# Reading a nanobody interface, mutation by mutation

The target is a DNA alkylation repair protein from Bacteroidota.

Target sequence: MSTDLSIHAQLQAIKARLQAEASPEAGKSAAYFIPGIQKQYGVRMPVLNEIANLFKSGGLPLADALWIEGSHEEQLLAARIIGKLGRKDPEAVLERIERYSAGINNWAVCDALGMQAIHGIREKYQVELFALAHRLAMAESIWQRRLALVLVQWYTRHTHLVPEIEALVTVLENDEAYYVQKAISWIKRNLSKKK

Starting nanobody, numbered sequentially along the chain: QVQLQESGGGLVQAGGSLRLTCALSERTDSIDDLGWFRQPPGKEREFVASLILLNGSTHYTDSVKGRFTISRDNAENTLYLQMNSLKTEDTAVYYCAAEKESESRGIYFADYWGQGTQVTVSS

Folding the sequences together gives this model.
Amino acid sequence: MSTDLSIHAQLQAIKARLQAEASPEAGKSAAYFIPGIQKQYGVRMPVLNEIANLFKSGGLPLADALWIEGSHEEQLLAARIIGKLGRKDPEAVLERIERYSAGINNWAVCDALGMQAIHGIREKYQVELFALAHRLAMAESIWQRRLALVLVQWYTRHTHLVPEIEALVTVLENDEAYYVQKAISWIKRNLSKKK
Amino acid sequence: QVQLQESGGGLVQAGGSLRLTCALSERTDSIDDLGWFRQPPGKEREFVASLILLNGSTHYTDSVKGRFTISRDNAENTLYLQMNSLKTEDTAVYYCAAEKESESRGIYFADYWGQGTQVTVSS
């Protein structure tokens, strides 16, 4: 169904679906729990997950188009669609994550890029993801510095990578930004759970 | 499981000070964040300040920066909010809050809430 449409037609179908599923109550809830949202439809996550599955074949061109539209839900969808590429185009995925990171303004989009967007590449491209994380740790944006930590969160389950995670945490341990410190707390709690 | 009890509210003139206290019923070993929220008359509850227990980092809403200080006494299992240079806009019911687990979402996801203490700032 959606794979036969142009990127523009896919984008218009997604926007129409977002408008149809919009809820003032969902929008108020998101604004409360996610400080920093500047533009949104007010659509619940199960609907966004469904849309991402339906349009996953749109790939990087669709993700780029959604990111440019710039609503909260469109940015979350872009991250999810990128994550559904499997192992396709890992260098292009890494480039998007870094480029998109300059536009992050809240924890939910940050975490979508750091967790969902890397799903297809995290098992094979750990070296590149740690290199990206170290670049982002030096960024002016608090959200780029948070993303550095979220990008390596999945690796807390891999004992041999714990020293590399701890090195990154040390770079940011005195960071004054609240959401950077929350990501450090999250990493430390996961490291302490021992699986 | 964890009970929070606020005290220290009252009536104060603008420019004055109050210190709110929040007693926690048990150790905070399973608590990641502590914080204060407030509900002004006829408005939604809003964030005031938070403290990350792991490293003592604090965060404040812009309207209280420089006037309010969140702090903790580990030995007494107590959270404080020192409120200086009070304004009539600070009139609200103040709530203590605790987040049991942190999954990077922050204190807005607090698991435990106190009953509230009224702060009234008169002109």
């Amino acid at each position: 169904m959606s794979t036969d449409l142009s990127i523009h037609a896919q984008l218009q179908a997604i926007k129409a679906r977002l408008q149809a599923e919009a809820s003032p109550e969902a929008g108020k809830s998101a604004a409360y729990f996610i400080p920093g949202i500047q533009k949104q439809y007010g659509v619940r996550m199960p609907v966004l997950n469904e849309i991402a599955n339906l349009f996953k074949s749109g790939g990087l061109p669709l993700a780029d188009a959604l990111w440019i539209e710039g609503s909260h839900e469109e940015q979350l969808l872009a991250a999810r669609i990128i994550g559904k590429l499997g192992r396709k185009d890992p260098e292009a995925v890494l480039e998007r994550i870094e480029r998109y990171s300059a536009g992050i303004n809240n924890w939910a989009v940050c975490d979508a890029l750091g967790m969902q967007a890397i799903h297809g590449i995290r098992e094979k491209y750990q070296v590149e993801l740690f290199a990206l994380a170290h670049r982002l740790a030096m960024a002016e944006s608090i959200w780029q510095r948070r993303l550095a930590l979220v990008l390596v969160q999945w690796y807390t389950r891999h004992t041999h990578l714990v020293p590399e995670i701890e090195a990154l945490v040390t770079v940011l341990e005195n960071d004054e930004a609240y959401y950077v410190q929350k990501a450090i707390s999250w990493i430390k709690r996961n490291l302490s759970k021992k699986k | 499981q964890v009970q929070l009890q606020e005290s220290g509210g009252g009536l104060v003139q603008a420019g004055g000070s109050l210190r709110l206290t929040c007693a926690l019923s048990e150790r905070t070993d399973s608590i990641d964040d502590l914080g204060w929220f407030r509900q002004p008359p006829g408005k939604e509850r809003e964030f005031v300040a938070s403290l990350i227990l792991l490293n003592g980092s604090t965060h404040y809403t812009d309207s209280v920066k420089g006037r309010f200080t969140i702090s903790r006494d580990n030995a007494e299992n107590t959270l404080y909010l020192q409120m200086n240079s009070l304004k009539t806009e600070d009139t609200a019911v103040y709530y203590c809050a605790a987040e049991k687990e942190s999954e990077s979402r922050g204190i807005y996801f607090a698991d435990y809430w106190g009953q509230g203490t009224q702060v009234t700032v008169s002109s």

Every structure and binding outcome here comes from computation, not measurement.

## L54A and G106A

Would L54A with G106A tighten or loosen the grip on the target? Loosen it greatly, the prediction says, so the starting design remains the reference. In CDR2, L54 rests against the target's S185 and K188, while G106 in CDR3 only grazes target Y178 and K182. Losing leucine's bulk may hurt, but the variant has no reliable pose to inspect.

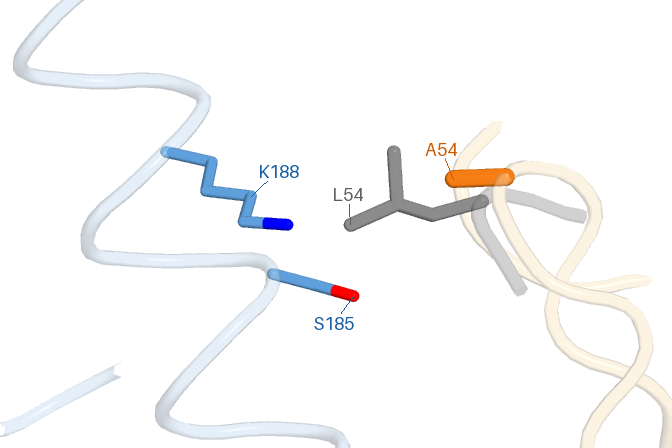
L54A overlaid on the reference pose near S185 and K188, with the old side chain gray, the new orange and target residues blue. Only one of the repeated predictions is pictured each time, with dashes for its possible hydrogen bonds; the text follows the consensus of the predictions, so the two can differ.

## D33E and G106P

Do D33E and G106P improve recognition of the target? Yes, predicted recognition improves greatly, and this becomes the reference. In CDR1, E33 keeps aspartate's hydrogen bond to target Y178 and salt bridge to K182, while its packing moves from K182 to Y178. P106 nestles against the target's W107, Y178 and Y179. Proline plausibly stiffens CDR3 and offers these aromatics a nonpolar surface, though either mutation could supply the gain.

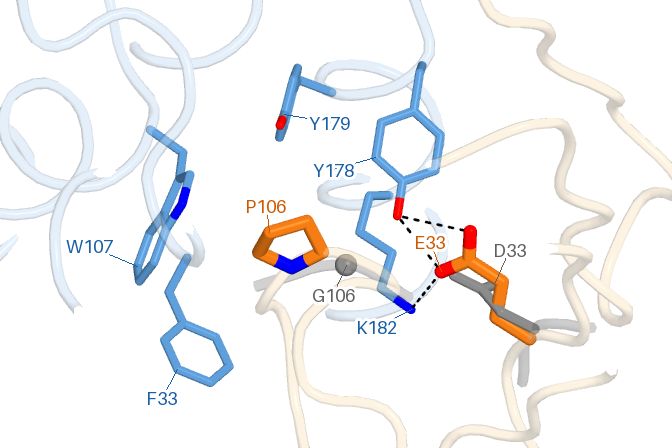
D33E and G106P with target F33, W107, Y178, Y179 and K182.

## S50L and Y108I

Should we worry that S50L and Y108I might wreck binding? Yes, it is predicted to worsen sharply, and no dependable pose emerges. In the reference, S50 in CDR2 just brushes target Y178, and Y108 in CDR3 lies against the target's Y32, F33 and P35. Leucine may crowd the first site, or isoleucine may be a poor substitute for a flat ring.

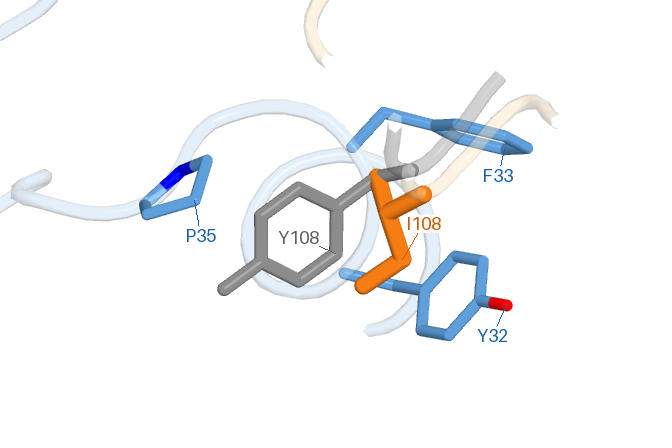
Y108I with target Y32, F33 and P35.

## D32E

Does D32E make the association less stable? No, predicted stability is about the same, so the reference stays. This CDR1 residue keeps its salt bridge to target R189 and adds packing against K182. Either acid apparently suits these basic neighbors.

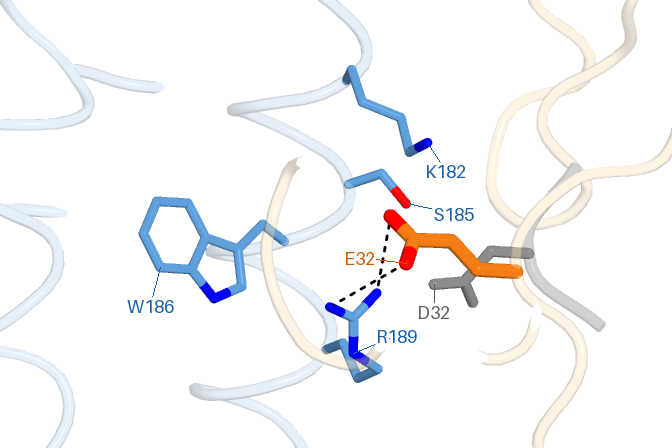
D32E with target K182, S185, W186 and R189.

## E101I and Y108P

Would E101I and Y108P, both in CDR3, tighten or loosen the grip? Loosen it considerably, by prediction. I101 leans on target R189 as glutamate does, but P108 touches only target F33, giving up Y32 and P35. The binder's P106 also slips off target W107 and Y178. Weaker aromatic packing is a plausible cause.

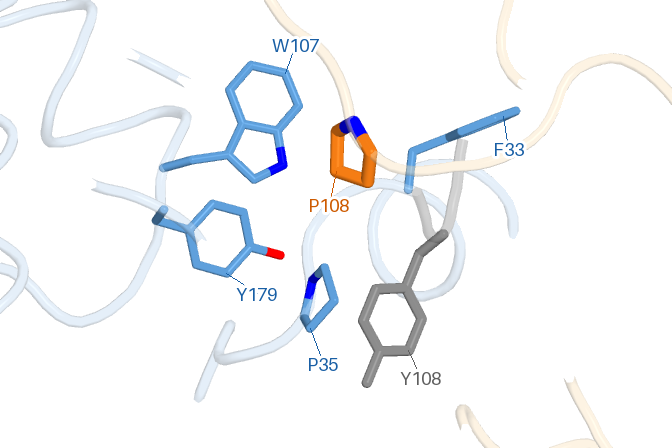
Y108P near target F33, P35, W107 and Y179, with the old binder overlaid on the new pose.

## I107T and F109L

Do I107T and F109L, also in CDR3, improve recognition? No, predicted recognition is far worse, with no trustworthy pose. The reference's I107 hydrogen-bonds to target Y178 through its backbone, and F109 sits against the target's F33 and W107. Threonine could keep that backbone bond, so the loss may reflect loop shape or the missing phenyl ring.

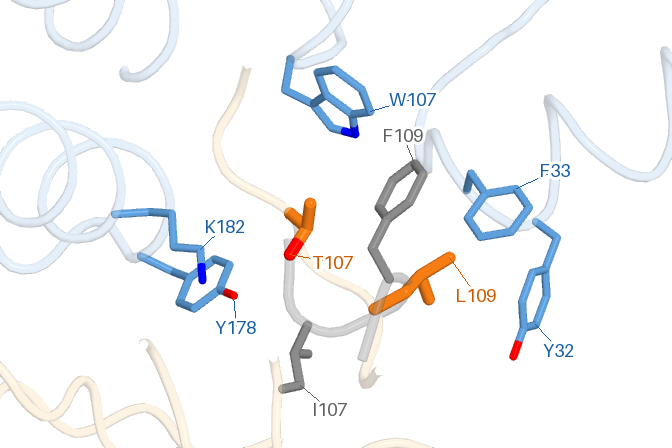
I107T and F109L with target Y32, F33, W107, Y178 and K182.

## E99D and F109W

Is there reason to fear E99D with F109W? Yes, binding is predicted to worsen. In CDR3, D99 retains the salt bridge to target K182, and W109 still meets target F33 and W107. With the same partners preserved, the contacts do not explain the decline.

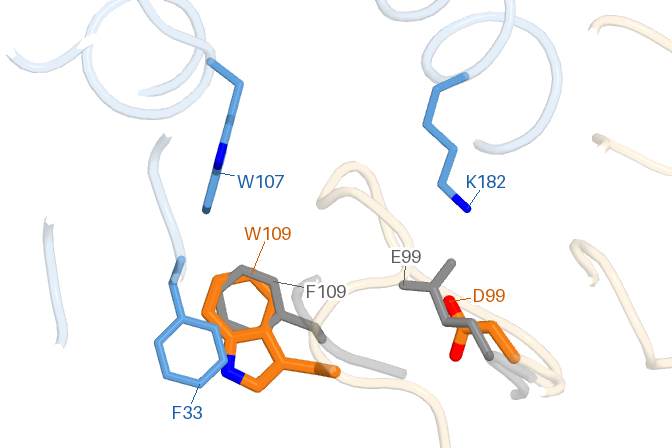
E99D and F109W with target F33, W107 and K182.

## I52K

Does I52K destabilize the association? Yes, it is predicted to be far less stable, and the binder finds no convincing pose. I52 in CDR2 fits against the target's Y178, Q181 and K182. Lysine probably replaces snug nonpolar packing with a positive charge uncomfortably close to K182.

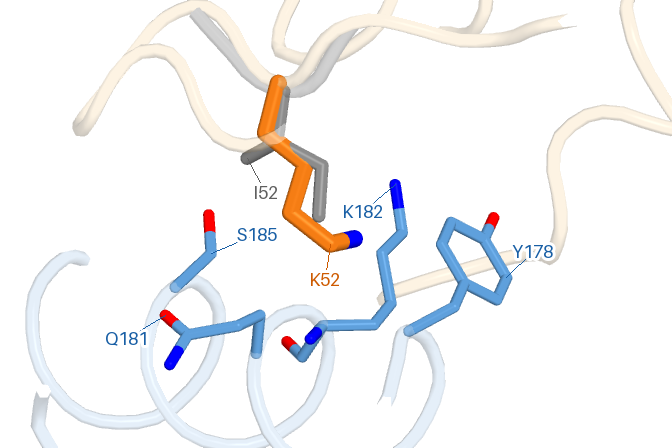
I52K overlaid on the reference pose near target Y178, Q181, K182 and S185.

## S57N

Would S57N tighten or loosen the grip? The prediction is that it loosens. S57 in CDR2 scarcely reaches target Q181, whereas asparagine packs against it and forms a hydrogen bond. These contacts leave the loss unexplained: an added hydrogen bond is no guarantee of improvement.

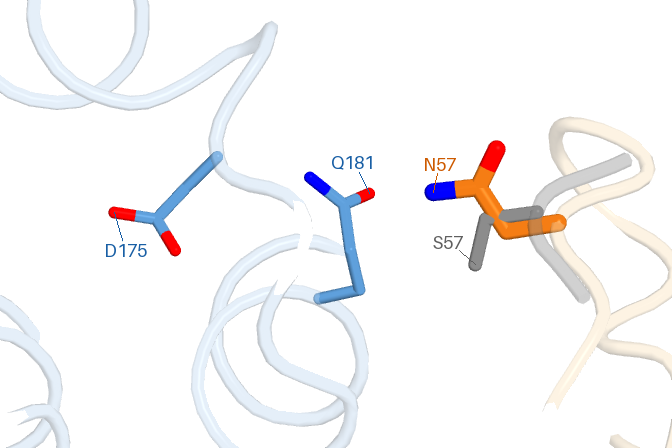
S57N with target D175 and Q181.

## D32E and N55Q

Does pairing D32E with N55Q improve recognition? Yes, predicted recognition improves, making this the reference. E32 keeps its bridge to target R189, packs against K182 and R189, and hydrogen-bonds to S185. In CDR2, Q55 retains asparagine's bond to target Q181, adds one to that residue's backbone and touches S185. Since D32E alone changes little, glutamine's longer reach probably matters, perhaps in concert with E32.

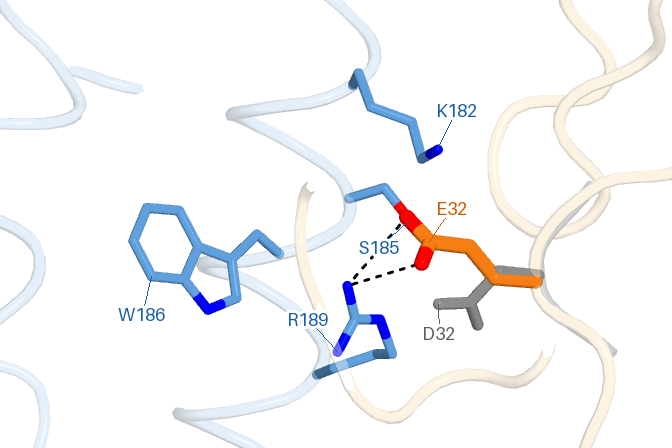
D32E with target K182, S185, W186 and R189.

## H59K and P106F

Should H59K with P106F worry us? Yes, predicted binding falls steeply, and the pose becomes uncertain. H59 in CDR2 rests on target Y178, which P106 also contacts along with W107 and Y179. Lysine gives up a ring, and phenylalanine may be too bulky for proline's place. Either could be responsible.

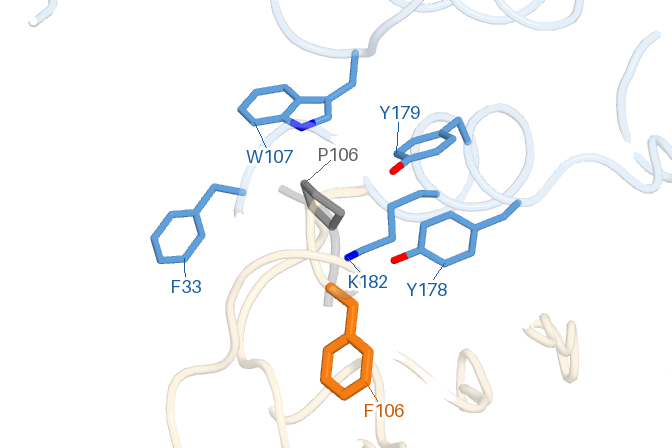
P106F overlaid on the reference pose near target F33, W107, Y178, Y179 and K182.

## E32D and F109L

Do E32D and F109L make the association less stable? Yes, computed stability drops. D32 still engages target R189, S185 and K182, and L109 still touches target F33 and W107. However, the binder's Q55 loses the target's Q181 backbone and S185, gaining a bond to K188. That shift or leucine's smaller surface may contribute.

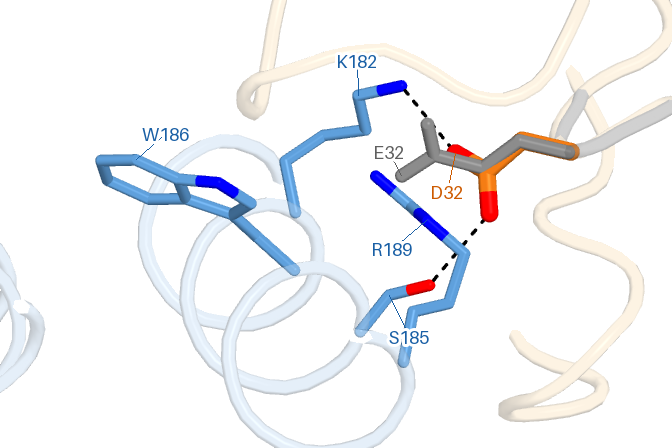
E32D with target K182, S185, W186 and R189.

## H59Y and F109M

Would H59Y and F109M tighten or loosen the grip? Loosen it, according to the prediction. Y59 keeps contact with target Y178, adds A177 and hydrogen-bonds to the E176 backbone. M109 retains phenylalanine's partners, but the binder's P106 loses target Y178. Every variant replacing F109 so far fares worse, hinting that its ring fits best, though each carries another mutation.

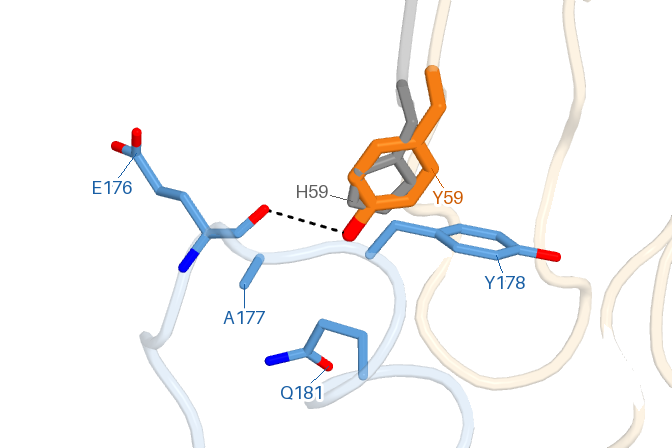
H59Y with target E176, A177, Y178 and Q181.

## Q55R and P106K

Do Q55R and P106K improve recognition? No, it is predicted to deteriorate badly, leaving no credible pose. The mutations replace Q55, which bonds to target Q181, and P106, which sits among the target's aromatics. Both add positive charge near a helix bearing K182, K188 and R189, so repulsion is a reasonable suspicion.

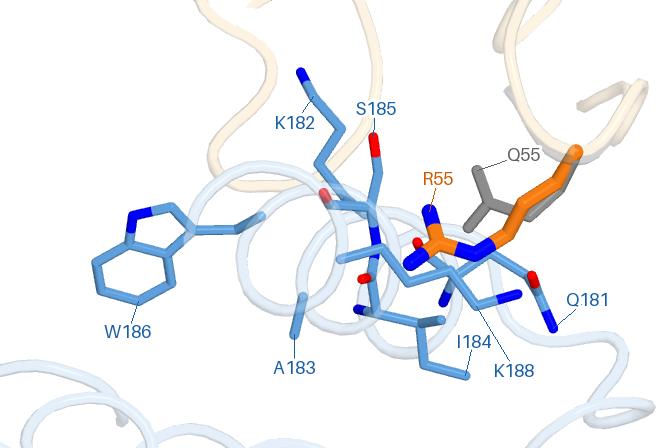
Q55R overlaid on the reference pose near target Q181 through W186 and K188.

## E99Q

Should we worry that E99Q might wreck binding? No, it is predicted to enhance it, and the variant becomes the reference. Q99 trades the salt bridge with target K182 for a hydrogen bond. Elsewhere, the binder's E101 gains a bridge to target K193, and R105 regains contact with target W107. With binder E33 already pairing with K182, a neutral partner may be easier to bury than another acid.

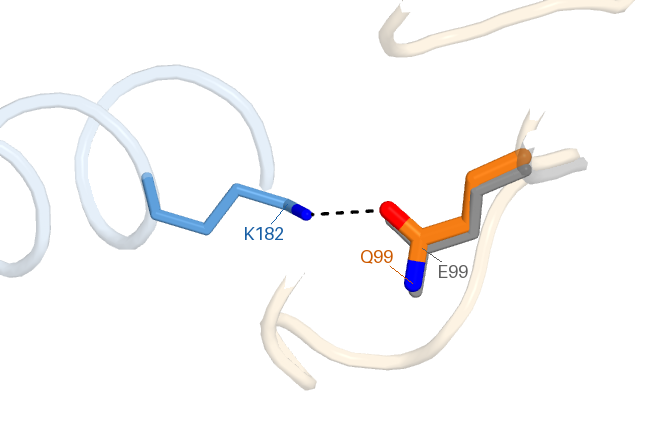
E99Q with target K182.

## I31L and E101A

Do I31L and E101A destabilize the association? No, predicted stability is about the same, and the reference stands. Neither residue at CDR1 position 31 contacts the target consistently. A101 loses the bridge to target K193 and most contact with R189, suggesting that these interactions are dispensable.

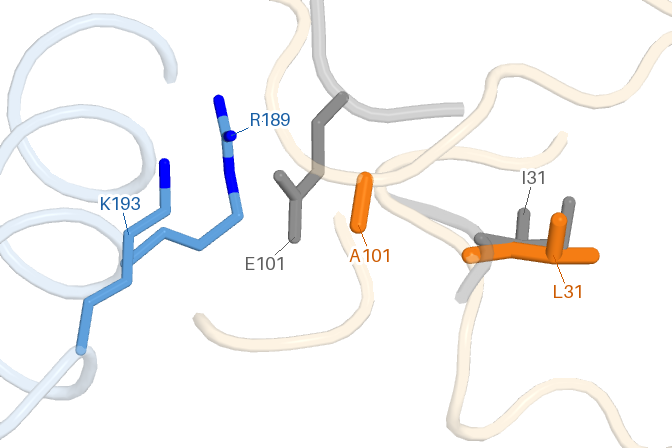
I31L and E101A with target R189 and K193.

## I31L and E103G

Would I31L with E103G tighten or loosen the grip? Likely neither, by prediction. L31 gains a backbone hydrogen bond to target R189, while G103 in CDR3 largely surrenders glutamate's packing against target W186. The binder's S104 and R105 lose hydrogen bonds around target K182. Gains and losses may offset each other, and the reference is unchanged.

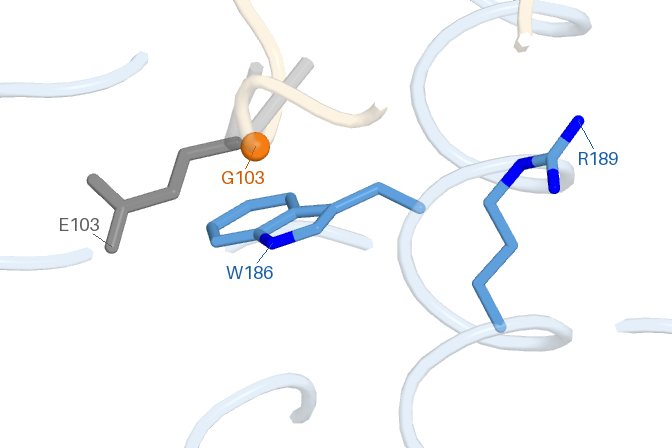
E103G with target W186 and R189.

## G56D and E103G

Do G56D and E103G improve recognition? No, predicted recognition is essentially unaffected, so neither is kept. CDR2 position 56 makes no lasting target contact with either residue. G103 again only skims target W186, and the backbone bond to R189 now appears with the binder's I31, suggesting it follows from E103G rather than leucine.

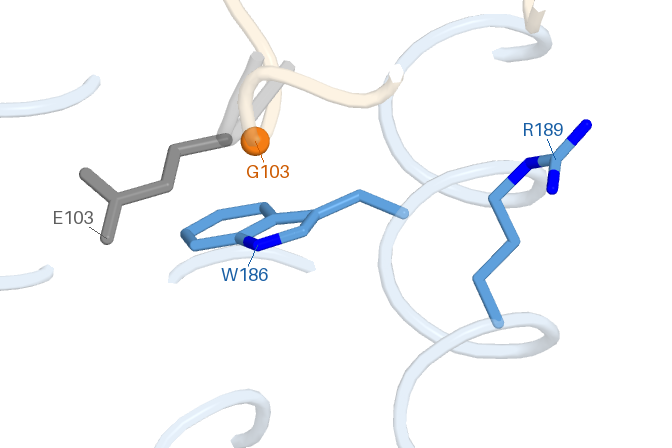
E103G with target W186 and R189.

## What the target wants

The best design carries D32E, D33E, N55Q, E99Q and G106P. It has a confidently modelled interface and is predicted to bind far better than the start.

Final sequence: QVQLQESGGGLVQAGGSLRLTCALSERTDSIEELGWFRQPPGKEREFVASLILLQGSTHYTDSVKGRFTISRDNAENTLYLQMNSLKTEDTAVYYCAAQKESESRPIYFADYWGQGTQVTVSS

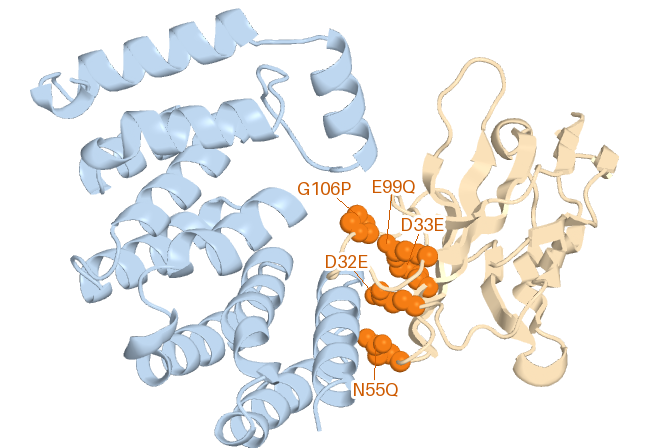
The final complex, with the target pale blue, the binder pale orange and side chains that differ from the start as orange spheres.

The predictions favor matching two kinds of surface. Against the target's aromatic patch of Y32, F33, W107, Y178 and Y179, they favor compact proline at binder position 106 and the rings of Y108 and F109. The backbone of binder I107 and the side chains of I52 and H59 also engage target Y178. Most evidence for these residues comes from paired mutations, so individual contributions remain uncertain.

Along the target's helix from Q181 to R189, the predictions favor acids at binder positions 32 and 33, neutral glutamines at 55 and 99, and retaining L54 against K188. Binder S104 hydrogen-bonds to target R146, though no variant tests it. Positions 31, 56, 101 and 103 appear tolerant of the changes tried.

The predictions argue against adding positive charge near that helix, especially at binder position 52, against replacing the CDR3 rings, and against enlarging S57 to asparagine merely to gain a hydrogen bond.